# A nanobody against a PqqD family chaperone, substitution by substitution

How does a binder cover a greasy patch that has charged groups all around it? Burying nonpolar side chains is favorable, but stripping water from a neighboring charge is costly unless it finds a partner. That is the problem at this largely helical site on the PqqD family peptide modification chaperone of Terriglobus albidus. Every structure and outcome here is computed, and none has been confirmed by experiment.

The target sequence is: MFSAEGGSMSSDSMSPDSMSPDSMTPDSIPQMTPGYRLHPTQDVVLIPEGVLELSGPSRDILLEVDGRRTVREIVHNLAAKYEGADENEMLDDVVALLGRLAERGVLQG

The starting nanobody is: EVQLVESGGGLVQPGGSLRLSCVGSGRHILLASYGWYRQAPGQEPEFLARITWDGDTDYADSVKGRFTISRDLAKSTVYLQMDYLKPEDTAVYYCNADNRLLGIDAWGQGTQVTVSS

The predicted pose of the binder on its target:
């Protein structure tokens, strides 16, 4: 038994790390951190101290972030644009990418 | 983890054509940008072409107009069409998948292309 570690066993082994307040999930509603904004044409986020460089599809995904839609809703719209894309695979991918951006302070939600 | 397997290399005469394929599998492969590189013996690797998840492409000047990168998302496959091949194109060709935010930097084992009479 124990301690809040787990829960129970390792099966719900979302260890203490799963308690992170900034963890991104399909039901999260991401929003750009105040004072941060996406550059109109370049793959960068503008911040008060300068720029943060983006990589991969981060700019295209951030264009969908509006503080109103869940990640699941955003992914549903993105998947409609790309023939052949598996929406469930895309959801896992976008959750991971948005989580990394949140760790970098670009997003809250 | 992302795994990549190239195929389609071989022996071809100068002026000929080949189409290389790179089949990807693993997590997060839809968000990666894919590229082709080549390396001849004793030389540094050379970038050739890249395609992003949204279909934008970029080419090295040395191959622009002769090589065409493309993709098929449903098959998780990226292609390199190589036309008007020259002996200087002889090299091992590698596919790469890249997404720095997700920690993806995957390479295949390469496929040999030999342009010779």
């Amino acid at each position: 038994m124990f301690s809040a570690e787990g829960g129970s066993m390792s099966s719900d082994s979302m260890s203490p790390d799963s308690m992170s307040p900034d963890s991104m999930t399909p039901d999260s509603i991401p929003q750009m951190t105040p004072g941060y904004r996406l550059h109109p044409t370049q793959d960068v986020v503008l911040i008060p101290e300068g720029v943060l460089e983006l990589s991969g599809p981060s700019r295209d995904i951030l264009l969908e972030v509006d503080g109103r839609r869940t990640v699941r809703e955003i992914v549903h719209n993105l998947a409609a644009k790309y023939e052949g894309a598996d929406e469930n695979e895309m959801l896992d991918d976008v959750v991971a990418l948005l989580g990394r951006l949140a760790e970098r302070g670009v997003l809250q939600g | 983890e992302v795994q990549l397997v190239e195929s389609g290399g071989g022996l071809v005469q100068p002026g000929g054509s080949l189409r290389l394929s790179c089949v990807g599998s693993g997590r997060h492969i839809l968000l990666a940008s894919y590229g082709w590189y080549r390396q001849a013996p004793g030389q540094e690797p050379e970038f050739l072409a890249r395609i992003t998840w949204d279909g934008d492409t970029d080419y090295a000047d040395s191959v622009k107009g002769r090589f065409t990168i493309s993709r098929d998302l449903a098959k998780s496959t990226v292609y390199l069409q190589m036309d008007y091949l020259k002996p200087e194109d002889t090299a091992v060709y590698y596919c790469n998948a890249d997404n720095r935010l997700l920690g993806i930097d995957a390479w295949g084992q390469g496929t040999q292309v030999t342009v010779s009479s």

Residues are numbered sequentially along each chain, with no antibody numbering scheme. At the outset, the binder's CDR1 lies along the target helix carrying E89, M90 and D93. In CDR2, W53 touches target P57, D60, I61 and Y82, while CDR3 meets target A96, L97, R100 and L101. Each variant is built on the current lead, the best design so far, and compared with it.

## H28F

After H28F, the predicted affinity is about the same. The CDR1 histidine hydrogen-bonds to target D93 through both side chain and backbone. Phenylalanine keeps only the backbone bond but reaches target A96, and binder R27 picks up a salt bridge to D93. These changes may offset each other, and the histidine stays.

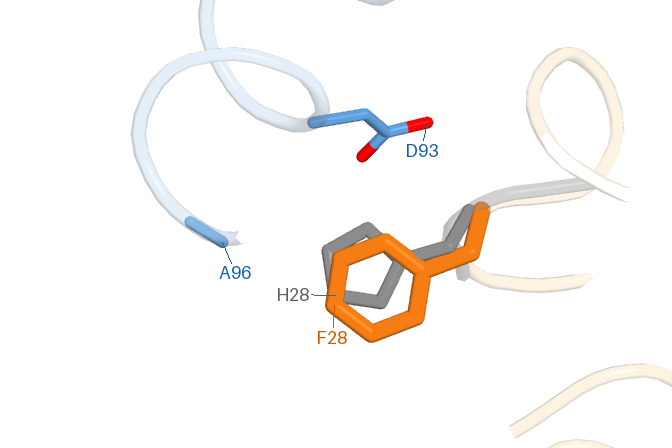
H28F beside target D93 and A96, with the old binder laid onto the new pose, the old side chain gray, the new one orange and target residues blue. Only one of the repeated predictions is pictured each time, with dashes for its possible hydrogen bonds; only those that persist from model to model count as bonds in the text.

## L31K

Introducing L31K weakens predicted binding. This CDR1 leucine rests against target P57, D93 and L97, and with lysine the binder has no reliable placement. An aspartate nearby might seem to invite a positive charge, but the surroundings are probably too nonpolar. Leucine is kept.

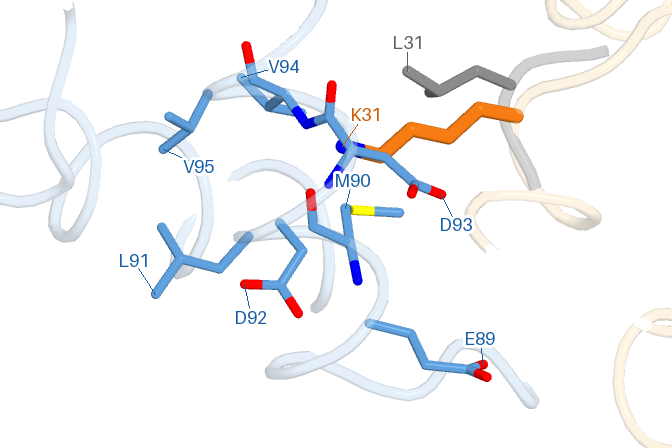
The L31K variant laid onto the earlier design's pose, beside the target stretch from E89 to V95.

## G103D

The G103D variant is predicted to bind better. The CDR3 glycine only grazes target R100, whereas aspartate forms a salt bridge with it, the likely source of the gain. Elsewhere, binder L30 adds a backbone hydrogen bond to target D93, and framework L73 meets target A85. This becomes the current lead.

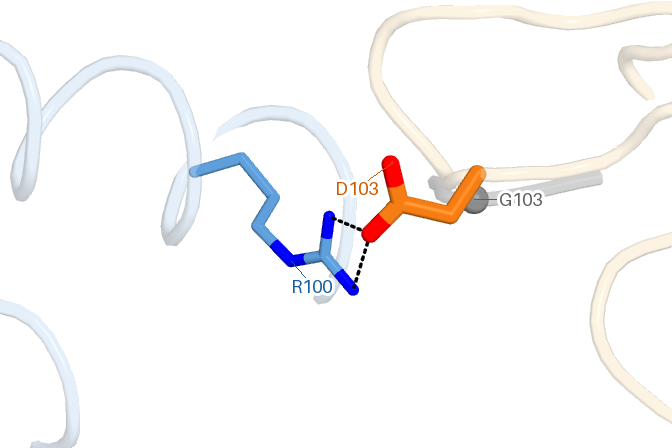
G103D with target R100.

## R100T

R100T makes essentially no difference to modelled binding. The binder's own R100, in CDR3, just brushes target S55, and threonine does the same, although binder L73 loses touch with target A85. The long side chain apparently contributes little here. The substitution is not adopted.

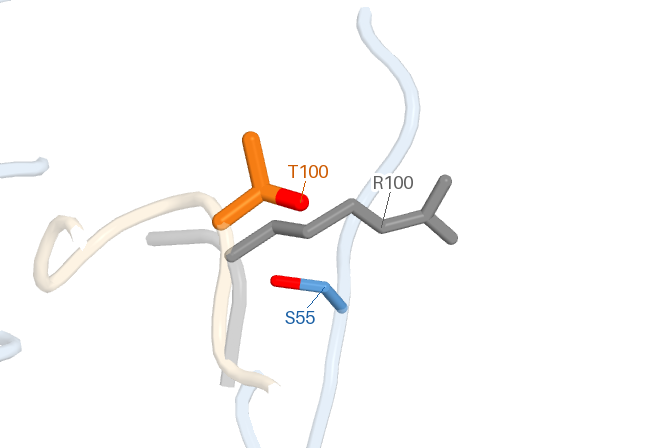
Binder substitution R100T near target S55.

## L30E

According to the prediction, L30E makes the binder far worse at holding the target. The CDR1 leucine lies against target M90, with its backbone bonded to D93. The glutamate variant finds no convincing pose. Most likely it both gives up a nonpolar contact and brings a negative charge too near target E89 and D93. It is discarded.

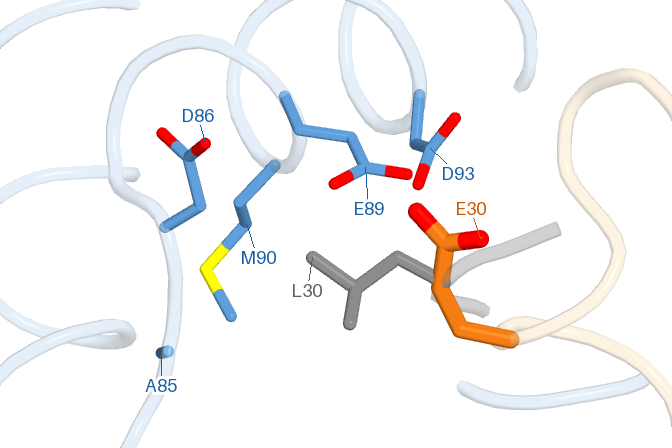
L30E with target A85, D86, E89, M90 and D93.

## L101Y

Relative to the current lead, L101Y reduces predicted binding. The binder's CDR3 leucine nestles among target L97, R100 and L101, with backbone hydrogen bonds to S55 and R100. Tyrosine reaches target L54, R104 and the backbone of E53, but gives up L97 and the S55 bond. The ring may be too bulky to sit where leucine does, and the lead is unchanged.

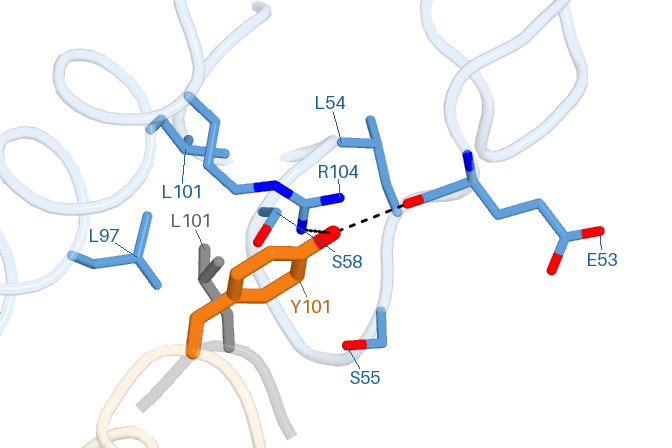
Binder substitution L101Y among target E53, L54, S55, L97, L101 and R104.

## L31N/W53Y/D54I

After L31N/W53Y/D54I, the predicted affinity is far lower, and no dependable pose emerges. Asparagine replaces a leucine that touches target P57, D93, V94 and L97. Tyrosine shrinks the ring that spans target P57 to Y82 and hydrogen-bonds to D60. Isoleucine removes a like charge beside target D60, which in principle could help. The loss cannot be assigned to any one substitution, and all are dropped.

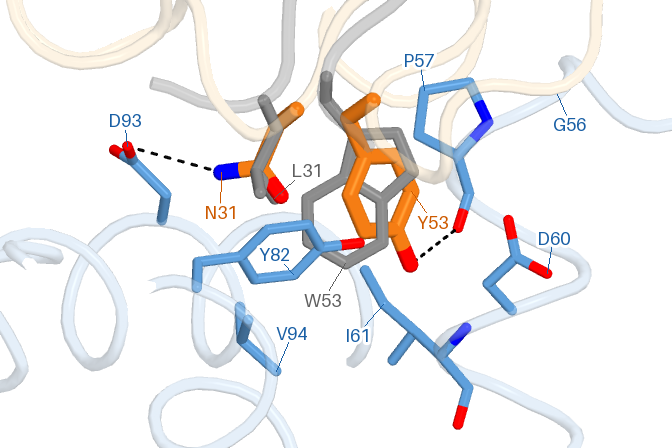
W53Y and L31N with target P57, D60, I61, Y82, D93 and V94.

## L31R

Introducing L31R greatly weakens predicted binding. As with lysine, the leucine's contacts around target P57, V94 and L97 give way to an uncertain pose. Both results suggest that this recess cannot accommodate a long, charged side chain, even with target D93 close by. Leucine stays.

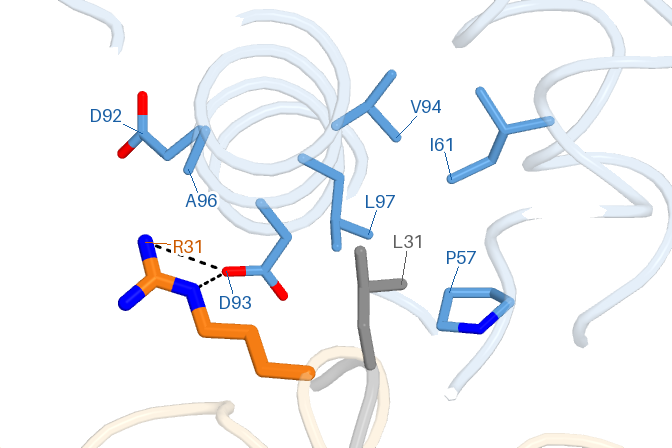
L31R with target P57, I61, D93, V94 and L97.

## L30I

The L30I variant is predicted to bind about as well as the current lead. Isoleucine preserves the contact with target M90 and the backbone bond to D93, and also touches E89, while contacts slip at binder H28 and L101. Set beside L30E, this suggests that nonpolar character matters more here than branching. The lead keeps its leucine.

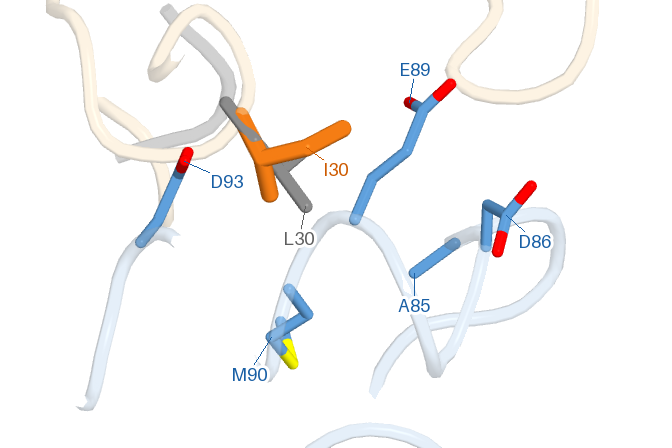
L30I with target A85, D86, E89, M90 and D93.

## L101F

L101F makes modelled binding weaker. Like tyrosine, phenylalanine reaches target L54 and R104 while losing L97 and the backbone bond to S55. Binder D54 also lets go of target Y82. Since both rings behave alike, the trouble probably lies in their bulk or shape and not in tyrosine's hydroxyl. The variant is set aside.

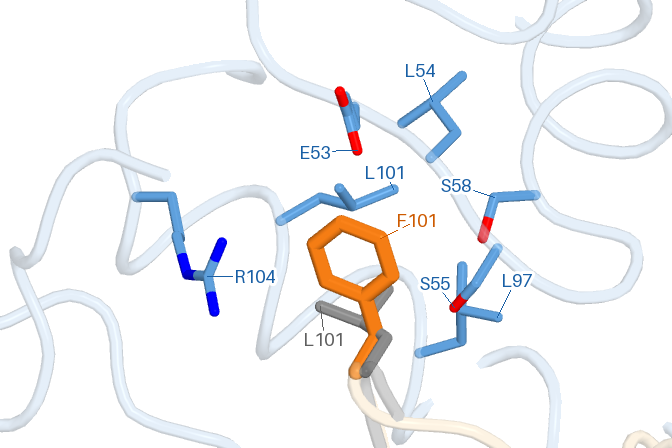
Binder substitution L101F among target L54, S55, L97, L101 and R104.

## L101E

According to the prediction, L101E makes the binder better at holding the target. Glutamate still lies against target L97 and L101 and keeps the backbone bond to target R100. It also hydrogen-bonds to target S55 and S58 and forms a salt bridge with R104, while binder R100 pairs with target E53. A slender, flexible side chain seems to fit where rings do not, delivering its charge to polar partners at the rim. This is the new lead.

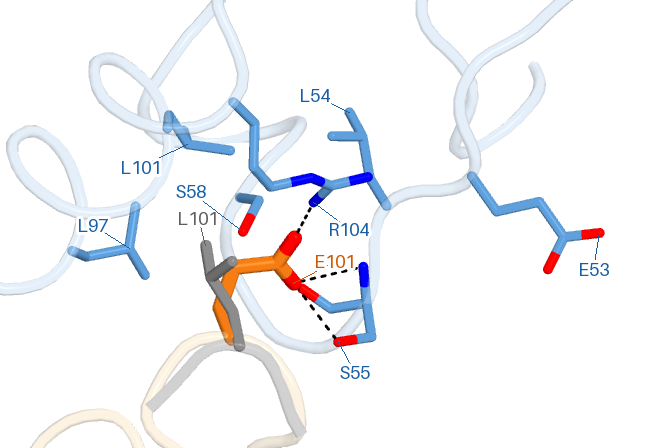
Binder substitution L101E among target S55, S58, L97, L101 and R104.

## L102Y

Relative to the current lead, L102Y reduces predicted binding. This CDR3 leucine covers target A96 and L97. Tyrosine keeps A96 and hydrogen-bonds to the backbone of target D93, but leaves L97, and binder H28 loses contacts with D93 and A96. The larger side chain may gain its bond by crowding CDR1. It is not kept.

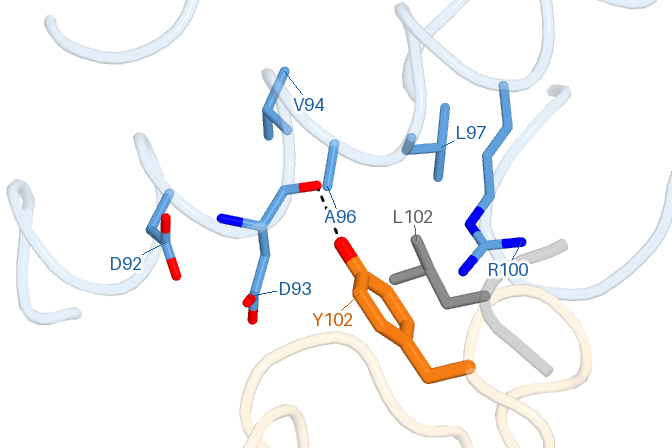
L102Y with target D93, A96, L97 and R100.

## L102A

After L102A, the predicted affinity is far lower, and the binder's position becomes uncertain. Alanine is nonpolar but presumably too short to cover target A96 and L97 as leucine does. With both a larger and a smaller residue faring worse, size appears to matter, and leucine remains.

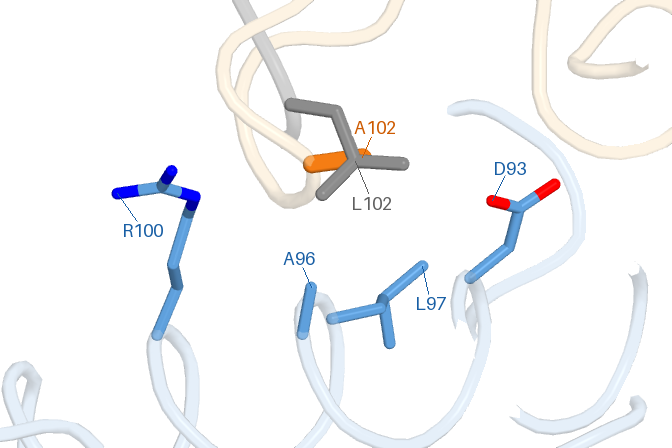
L102A with target D93, A96, L97 and R100.

## T52D

Introducing T52D leaves predicted binding essentially unchanged. Neither threonine nor aspartate at this CDR2 position makes a persistent contact with the target, so the added charge probably has little to attract or repel. Threonine is retained.

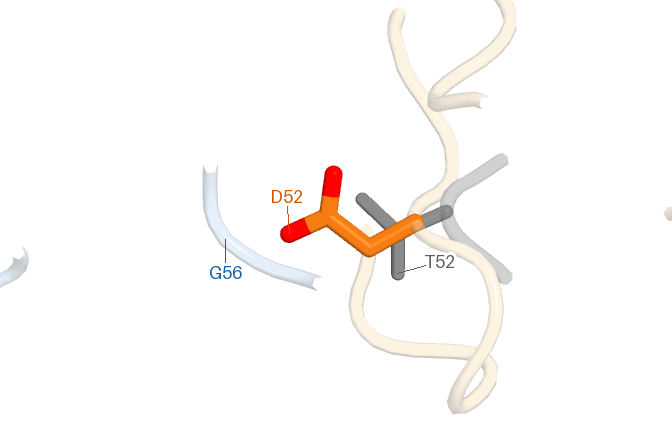
T52D near target G56.

## L31F

The L31F variant is predicted to bind about the same. In the current lead, the leucine touches target I61, D93, V94 and L97. Phenylalanine keeps D93 and V94 and trades the others for P57 and M90, while binder W53 loses its hydrogen bond to target D60. The recess seems to accept a larger side chain if it is nonpolar, but without benefit, so the lead stands.

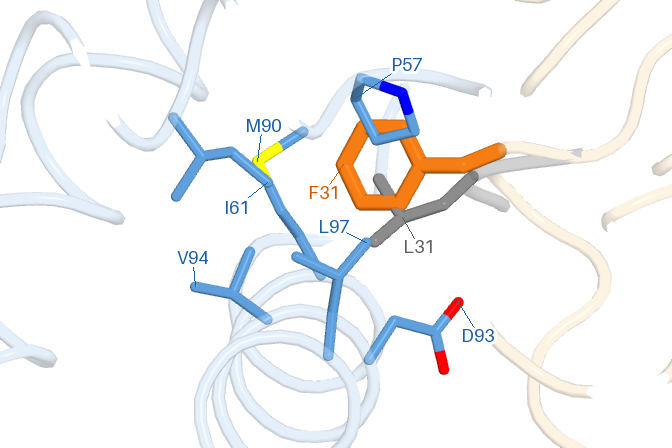
L31F with target P57, I61, M90, D93, V94 and L97.

## L102E

L102E makes modelled binding much weaker, leaving no credible pose. Although glutamate suits the preceding position, here it replaces the leucine over target A96 and L97. Those side chains offer a carboxylate nothing, target D93 may repel it, and nearby target R100 apparently cannot compensate. The substitution is discarded.

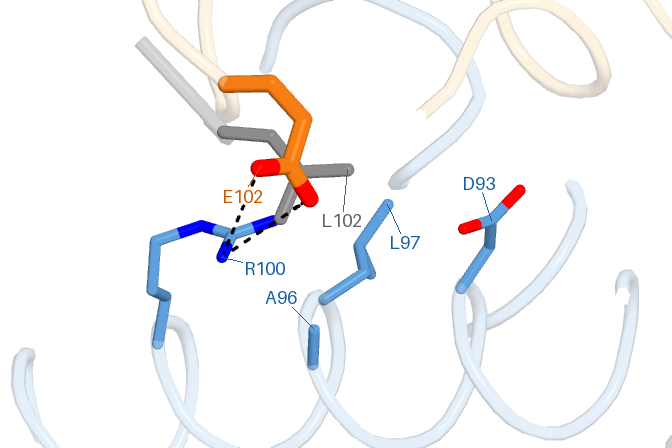
L102E with target D93, A96, L97 and R100.

## I29K/D54R/R100T

According to the prediction, I29K/D54R/R100T makes the binder better at holding the target. In CDR1, an isoleucine that only skims target D93 becomes a lysine paired with target E89. In CDR2, arginine turns a like-charge encounter with target D60 into a salt bridge. Threonine gives up the bridge from binder R100 to target E53, and binder E101 loses its bond to the backbone of target S55.

Better charge matching is a plausible explanation. R100T alone was neutral, but that was before the E53 bridge existed, and the other substitutions are not tested singly, so the credit stays with the set. All three are carried forward.

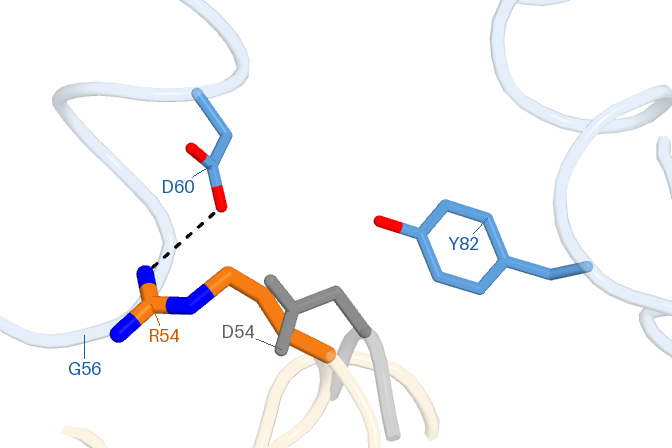
D54R with target G56, D60 and Y82.

## N99L

Relative to the current lead, N99L improves predicted binding. The CDR3 asparagine hardly reaches target P57 and L97, whereas leucine settles against P57. Binder H28 gains contact with target D92, W53 with M90, and L31 adds a backbone bond to D93, although binder L31 and L102 both release target L97. Covering the proline ring with a nonpolar group probably helps, perhaps along with this resettling. The variant becomes the lead.

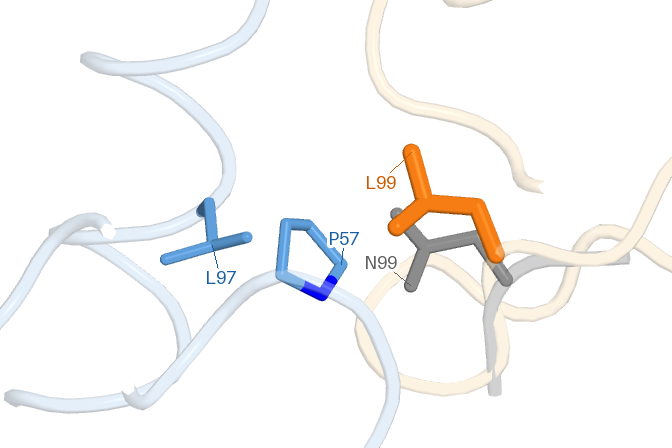
N99L with target P57 and L97.

## S33P/L102F/I104L

After S33P/L102F/I104L, the predicted affinity is far lower. Binder positions 33 and 104 make no lasting target contact before or after. Phenylalanine keeps the leucine's contacts with target A96 and R100 and adds L97, and binder E101 regains hydrogen bonds to target S55 and S58. However, binder H28 and L30 lose contacts around target D92 and D93. The ring could crowd CDR1, as suspected for L102Y, or proline could distort that loop, but this variant cannot separate the causes. None is kept.

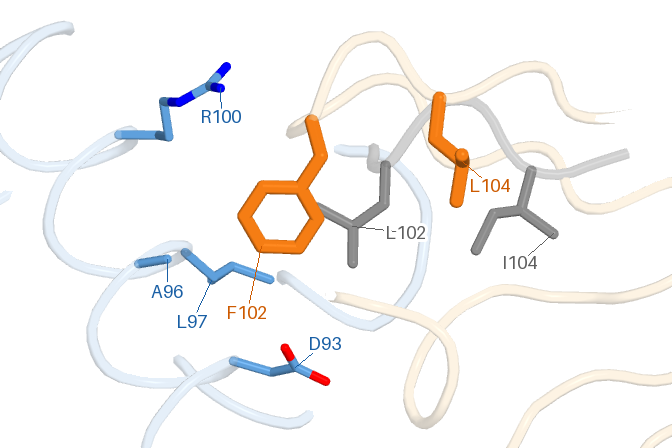
L102F and I104L with target D93, A96, L97 and R100.

## The resulting design

The best design overall carries I29K/D54R/N99L/R100T/L101E/G103D. It is predicted to bind far better than the starting nanobody, with a confidently modelled interface.

Its sequence is: EVQLVESGGGLVQPGGSLRLSCVGSGRHKLLASYGWYRQAPGQEPEFLARITWRGDTDYADSVKGRFTISRDLAKSTVYLQMDYLKPEDTAVYYCNADLTELDIDAWGQGTQVTVSS

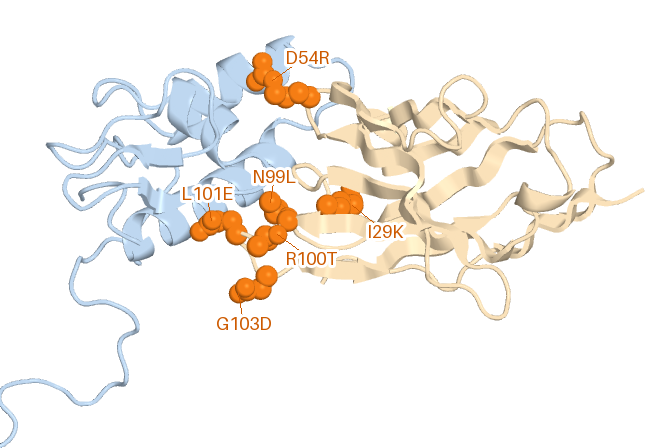
The whole final complex, with the target pale blue, the binder pale orange and side chains that differ from the start as orange spheres.

## What this target asks of a binder

The predictions favor a nonpolar center. Binder position 30 takes leucine or isoleucine against target M90, position 31 leucine or phenylalanine near P57 and V94, and position 99 leucine on P57. At position 102, over target A96, leucine outperforms every replacement tried. Binder W53 spans target P57, D60, I61, Y82 and M90, though it is never varied alone. Backbone hydrogen bonds from CDR1 to target D93 persist in the best design.

Around that center, they favor charges matched to the local surface. Acidic residues at binder positions 101 and 103 pair with target R104 and R100, and each helps as a single substitution. Basic residues face the acidic side, with binder R27 at target D92 and K29 at E89. Binder R54 lies against target D60 and ends up hydrogen-bonded to Y82 instead of forming a salt bridge. The benefit of K29 and R54 is seen only in combination.

The predictions argue against acid at binder position 30, positive charge at 31, aromatic rings at 101, and alanine, glutamate or tyrosine at 102. Charge appears useful where it can reach a partner at the rim, and costly where it displaces the nonpolar center.